# Minibinder design against a Streptomyces HxlR-family transcriptional regulator

Target sequence: MCGLDFDSEGRRLLDQLFDKWSLLVLEALCDRPRRFNELRQHLPAITPKSLTTCLRRLERNGVIERLVVSTDPVAIEYRITDLGRSLEAPLQAMLRWVVDHLEVVEAARSDYDERRTRSEQTRLAS

Starting binder sequence: SKLTRKERVELYVEAWDFAEEVIEEAERRSGGSGSSSYFWFLRMSARMSIILGYLLLNRLQRQ

Predicted structure:
């Protein structure tokens, strides 16, 4: 990332969004809202405390929202927001770069290998 | 052979825990003086690598 600077606030945000469970929770919410226990089933190694902490952090940063979908009995779902979905774009951009530039990179590698072989042949002939 | 979703999550969690253990040990050996930007960048770089690897593996398994 040429020309980008991170300050302490940017680093803090990255720390909060890119912790162990955040990606997995966001992935689990991409196709539909889910309740707490559904998320636990989707992430069987997570403890209730870790999931609660992760959900609160993601909500505070605006990447998910907590919805009261019923009040008798109380039912709560978590939903990924548009901001949360926007995190996919930078991650996909890296994968897209590889797909889009594979041929150019392979051509550069071939050119490098040809130059290195010629250089070795010249050195050995001397 | 294909990995199930559960297996991919397990690999992700294992990689994450391993990287944290290694970086914490390295930070401890530095006497805590390296708790600044260096270990933050190392930790975040490891996290990004693990995340991208997980996403790539998911994409390959769907094909």
């Amino acid at each position: 990332m040429c020309g980008l600077d991170f300050d302490s606030e940017g680093r803090r945000l990255l720390d909060q969004l890119f912790d162990k469970w955040s990606l997995l929770v966001l992935e689990a919410l991409c196709d539909r809202p889910r309740r707490f226990n559904e998320l636990r089933q989707h992430l069987p190694a997570i403890t209730p405390k870790s999931l609660t902490t992760c959900l609160r952090r993601l909500e505070r940063n605006g990447v998910i929202e907590r919805l009261v979908v019923s009040t008798d009995p109380v039912a709560i779902e978590y939903r990924i927001t548009d901001l949360g979905r926007s995190l996919e774009a930078p991650l996909q951009a890296m994968l897209r770069w590889v797909v889009d530039h594979l041929e150019v990179v392979e051509a550069a590698r071939s050119d490098y290998d040809e130059r290195r072989t010629r250089s070795e042949q010249t050195r050995l002939a001397s | 052979s294909k990995l199930t979703r559960k297996e991919r999550v397990e690999l992700y969690v294992e990689a994450w825990d391993f990287a944290e253990e290694v970086i914490e040990e390295a930070e401890r050996r530095s006497g805590g003086s390296g708790s600044s930007s260096y270990f933050w960048f190392l930790r975040m770089s490891a996290r990004m690598s693990i995340i991208l690897g997980y996403l790539l593996l998911n994409r390959l398994q769907r094909q």

All structures and binding outcomes described here were computed, and none was measured.

## Helix 1 near target W21 and P44

Trial 1 made the edit E10R, at a binder position with no lasting target contact. The change was predicted to be neutral and was not kept. Binder V9 gained contact with target P44, but the arginine found no partner, which probably explains why reversing the charge mattered little.

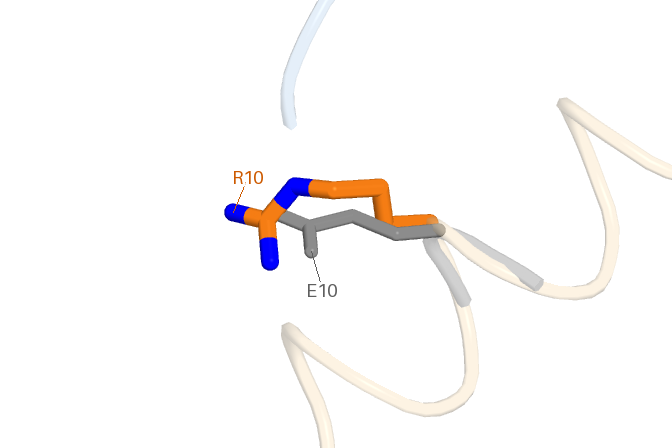
E10R, with the old side chain gray and the new one orange; target residues, blue in other close-ups, are too distant to appear. The close-ups each come from a single predicted structure, whose polar contacts are dashed; the discussion ignores those that don't recur across predictions.

Trial 2 tested V13L, where the valine rested against target W21. Predicted binding was about the same, so the starting design remained the current lead. The leucine also reached target K20 and L24, and binder Y12 met target L23, but these extra contacts brought no evident benefit.

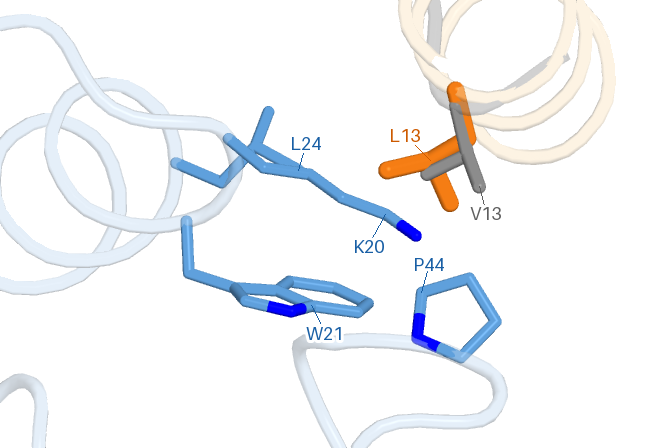
V13L with target K20, W21, L24 and P44.

## Helix 2 along target L23, L91 and L95

Trial 3 introduced I51F, replacing an isoleucine that lay against target F18, L23 and L91. The variant outperformed the start in silico and became the current lead. The phenylalanine touched target L23 and L91, while binder V13 gained target K20 and binder W16 gained target L23. Binder Y54 and N58 lost their hydrogen bonds to target E27, and binder L55 left target L91. The larger ring may have filled this hydrophobic patch well enough to outweigh those losses.

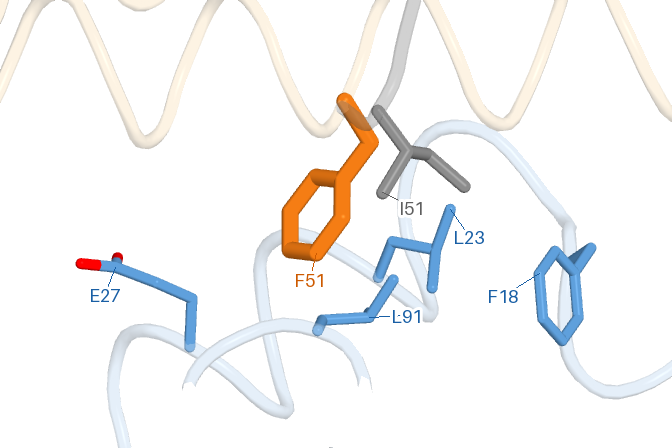
I51F with target F18, L23, E27 and L91.

Trial 4 combined F51K, L56V and R59D. Binder F51 sat against target L23 and L91, L56 had no steady partner, and R59 grazed target Q92, L95, R96 and V99. The result was a large predicted loss, and the edits were dropped. The binder could no longer be placed reliably. Burying a charged lysine among leucines is a plausible cause, though that edit was not isolated.

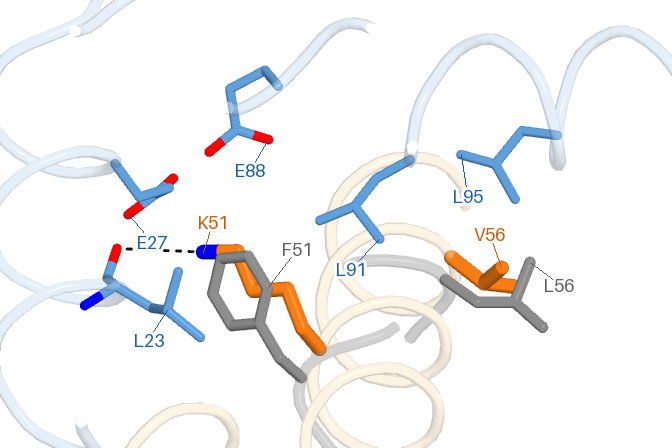
F51K and L56V with target L23, E27, E88, L91 and L95.

Trial 5 made F51M, L52V and L55K, at residues that together covered target L23, L91, M94 and L95. The modelled interaction got weaker, and the current lead stood. The methionine touched target F18, L23 and L91, the valine kept only target M94, and the lysine stayed on target L95 while forming a salt bridge with target E88. Hydrogen bonds to target E27 also returned, but the polar gains apparently could not replace the lost hydrophobic bulk.

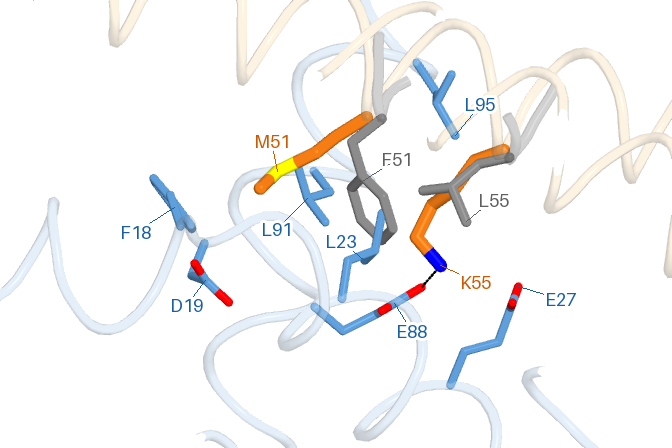
F51M and L55K with target F18, L23, E88, L91 and L95.

Trial 6 tried R59K alone, at the arginine that skimmed target Q92, L95, R96 and V99. It was predicted to be neutral and was set aside. The lysine only brushed target Q92, consistent with a peripheral position that accepts either positive side chain.

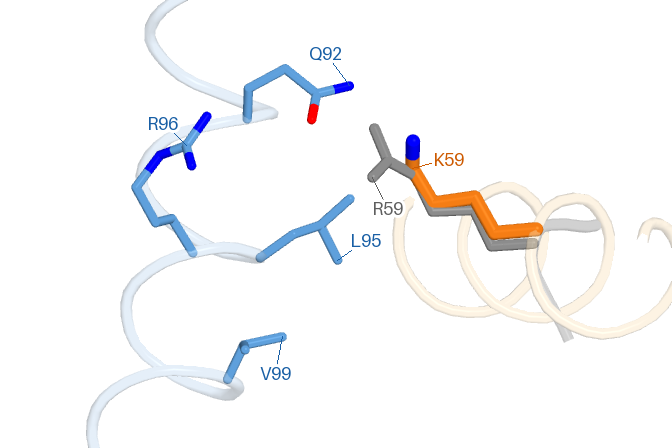
R59K with target Q92, L95, R96 and V99.

## Around the target loops at D19 and P44

Trial 7 paired W16Y with F41H. The tryptophan spanned target F18, D19, K20 and L23, while the phenylalanine hardly reached target R11. The pair underperformed in silico and was discarded. The tyrosine hydrogen-bonded to the backbone of target F18 and K20 but lost target L23, and the histidine remained marginal. These contacts did not reveal which edit was responsible.

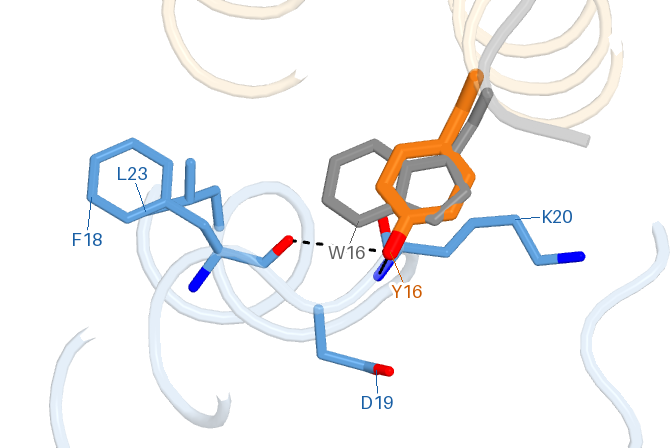
W16Y with target F18, D19, K20 and L23.

In trial 8, K6R replaced a lysine leaning on target P44. Predicted binding hardly moved, and the lysine stayed. The arginine made the same contact, presumably because either long side chain can lie against a proline ring.

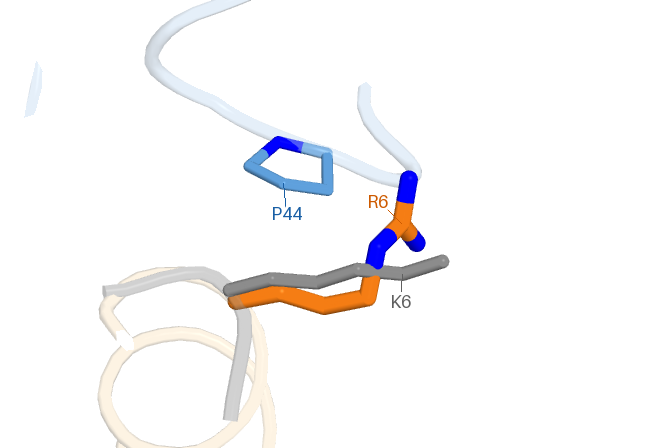
K6R with target P44.

Trial 9 combined V9I, F41Y and R59K. The valine touched target P44, the phenylalanine grazed target R11, and the arginine lay loosely near target L95 and its neighbours. The set was neutral in silico and was not adopted. The isoleucine shifted to target L43, the tyrosine met target F6 and hydrogen-bonded to the backbone of target L4, and the lysine settled on target L95. These contacts at the rim seemed to add little overall.

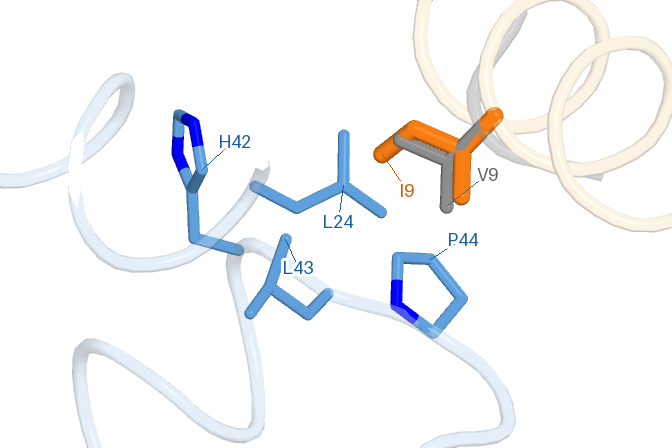
V9I with target L24, H42, L43 and P44.

## The target surface from F18 to E27

Trial 10 brought together V13L, M48L and N58K. The valine contacted target K20 and W21, the methionine lay on target F18, and the asparagine only just reached target E27. Predicted binding was stronger, and all three edits entered the current lead. Both leucines kept their predecessors' partners, the lysine formed a salt bridge with target E27, and binder Y54 regained its hydrogen bond to that glutamate. The new charge pair is a reasonable explanation, but N58K was never tested alone.

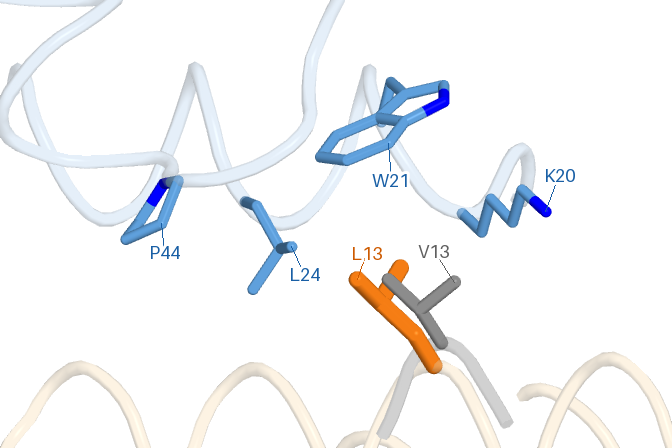
V13L with target K20, W21, L24 and P44.

Trial 11 made L13F, at the leucine now lying against target K20 and W21. It was predicted to be deleterious, so the leucine was retained. The ring kept both partners and added target L24, leaving the loss unexplained by contacts. The site may suit an aliphatic side chain better than a bulky, rigid ring.

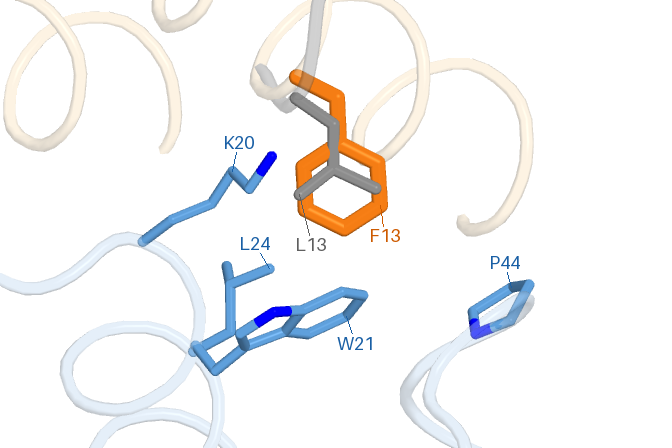
L13F with target K20, W21, L24 and P44.

Trial 12 tested D17S, where the aspartate formed a salt bridge with target K20. The modelled interaction was essentially unchanged, and the edit was not kept. The serine had no lasting contact, suggesting that the bridge was worth little, as is common for charge pairs exposed to water.

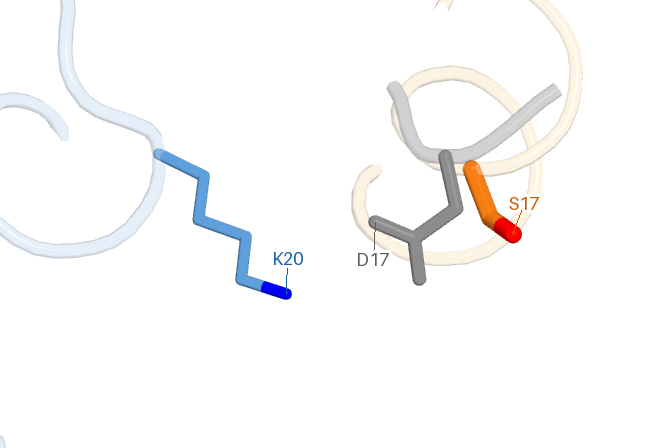
D17S with target K20.

## Hydrogen bonds at target D15, F18 and H42

Trial 13 combined W40Q, R47H and F51I. The tryptophan lay against target R11 and L14 and hydrogen-bonded to target D15, the arginine bonded to the backbone of target F18, and the phenylalanine contacted target L23, E27 and L91. Predicted binding was far weaker, and the variant was rejected. No dependable bound arrangement emerged. Removing two aromatic residues probably stripped away much of helix 2's packing, although the three effects could not be separated.

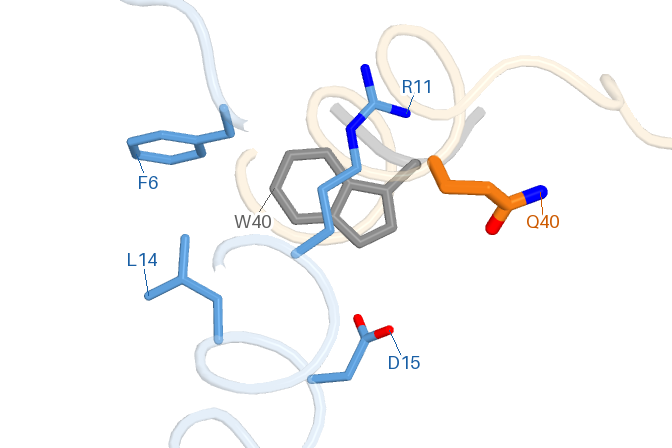
W40Q, with the variant laid onto the earlier design's pose, beside target F6, R11, L14 and D15.

Trial 14 made R5Q, R47K and R59K. Binder R5 hydrogen-bonded to the backbone of target Q41 and H42, R47 bonded to that of target F18, and R59 now touched target V99. A predicted loss followed, leaving the current lead in place. The glutamine only grazed target H42, binder K47 touched target F18 without the hydrogen bond, and binder K59 had no steady partner. Binder F51 also lost target L91, and binder Y54 its bond to target E27. The shorter replacements may have been less able to reach the target's backbone carbonyls.

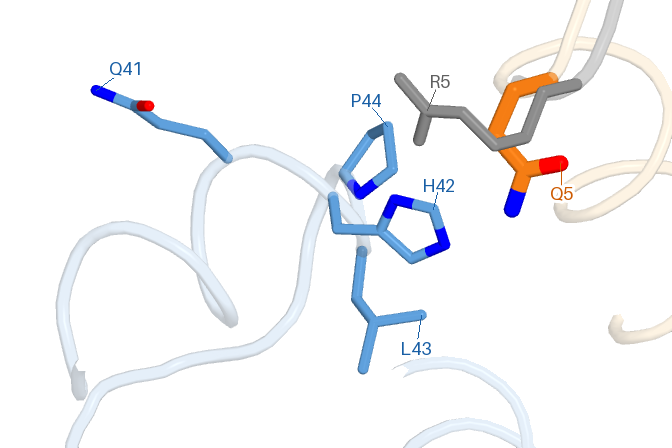
R5Q with target Q41, H42, L43 and P44.

## Helix 1 along target K20, L24 and P44

Trial 15 paired K6Y with Y12T. The lysine touched target P44, while binder Y12 lay against target K20 and L24 and hydrogen-bonded to the K20 backbone. The variant underperformed by a wide margin in silico and was dropped. Binder Y6 still met target P44, but the threonine made no steady contact. Loss of the ring at position 12 was the likelier cause, though it was not isolated.

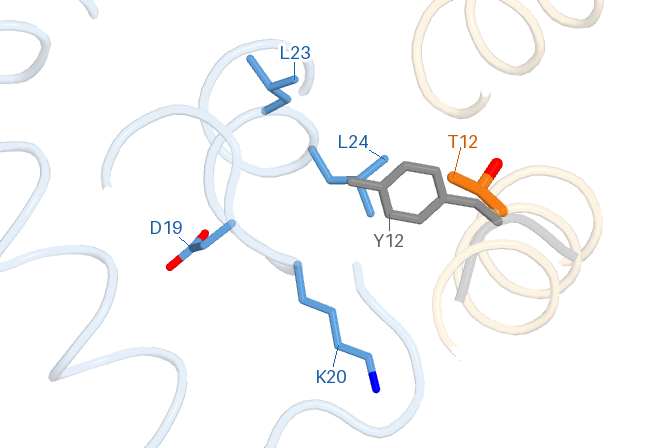
Y12T with target D19, K20, L23 and L24.

Trial 16 paired Y12F with W16Y. Binder Y12 had the same contacts with target K20 and L24, and W16 covered target F18, D19, K20 and L23. The pair was predicted to be beneficial and joined the current lead. Binder F12 gave up the hydrogen bond but added target L23, while binder Y16 bonded to the backbone of target F18 and K20. Binder L13 gained target L24, and binder R47 lost its bond to target F18. Since W16Y was part of a predicted loss in trial 7, its value may depend on context: here the two rings appeared to trade packing and hydrogen-bonding roles.

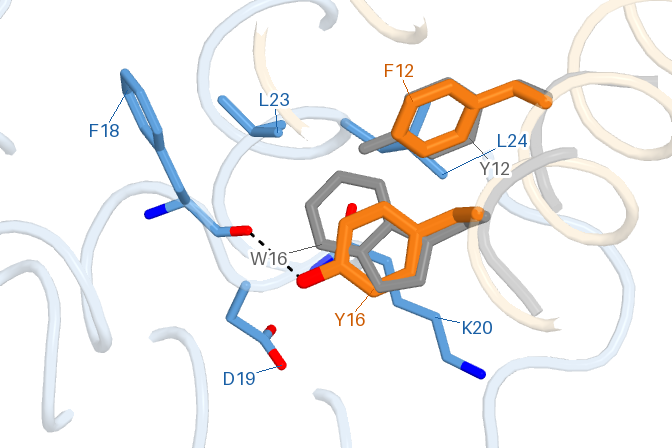
Y12F and W16Y with target F18, D19, K20, L23 and L24.

Trial 17 introduced E21R, at a binder glutamate with no stable target contact. There was neither a predicted gain nor a loss, and the edit was left out. The arginine also went unpartnered, so this position probably lay outside the interface.

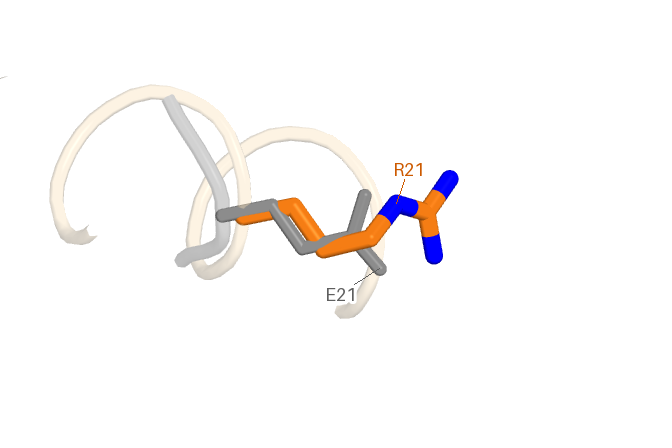
E21R, with no target residue near enough to be drawn.

Trial 18 combined V9P and D17E. The valine lightly touched target L24, H42 and P44, and the aspartate was salt-bridged to target K20. The modelled interaction weakened, and neither edit was kept. The glutamate preserved the bridge and the proline met target L24 and P44, but binder R5 lost its hold on target Q41 and H42. Proline lacks the backbone NH that helices rely on, so it may have distorted the start of helix 1.

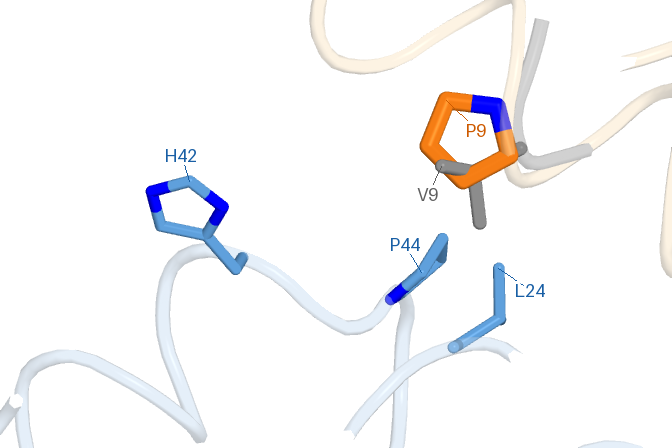
V9P with target L24, H42 and P44.

## The whole interface

The best design came from trial 16 and carried Y12F, V13L, W16Y, M48L, I51F and N58K. It far outperformed the start in silico, and its interface was predicted with confidence.

Final binder sequence: SKLTRKERVELFLEAYDFAEEVIEEAERRSGGSGSSSYFWFLRMSARLSIFLGYLLLKRLQRQ

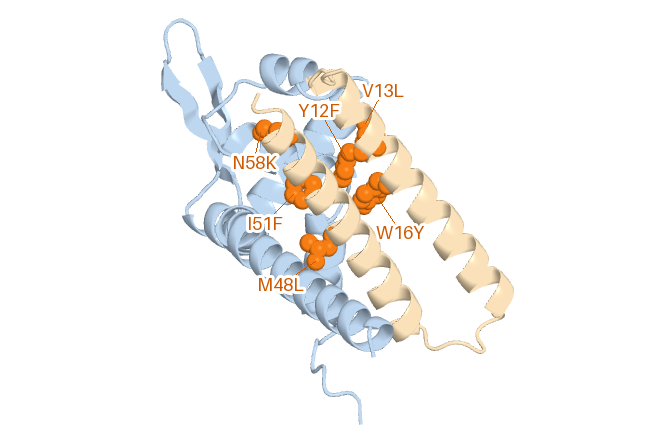
The final complex, with the target pale blue, the binder pale orange and side chains that differ from the start as orange spheres.

The predictions favored a hydrophobic binder face with polar contacts along its edges. On helix 1, this meant an aromatic ring at position 12 against target K20, L23 and L24, best as F12 paired with Y16, whose hydroxyl could reach the target backbone. Position 13 suited leucine or valine, and R5 supplied hydrogen bonds to the backbone of target Q41 and H42.

On helix 2, the best-supported preference was phenylalanine at 51, against target L23 and L91. The favored design also had W40 beside target L14 and D15, and M44, R47 and L48 around target F18. Binder L52 and L55 covered the patch around target L95, while Y54 and K58 engaged target E27. Support for these other positions came only from grouped edits or modelled contacts.

The predictions argued against phenylalanine at binder position 13. Grouped edits also cautioned against a small residue at 12, proline at 9, replacing the arginines at 5 and 47, and smaller or polar residues at 40, 51, 52 and 55. The single substitutions tried at 6, 10, 17, 21 and 59 made little predicted difference.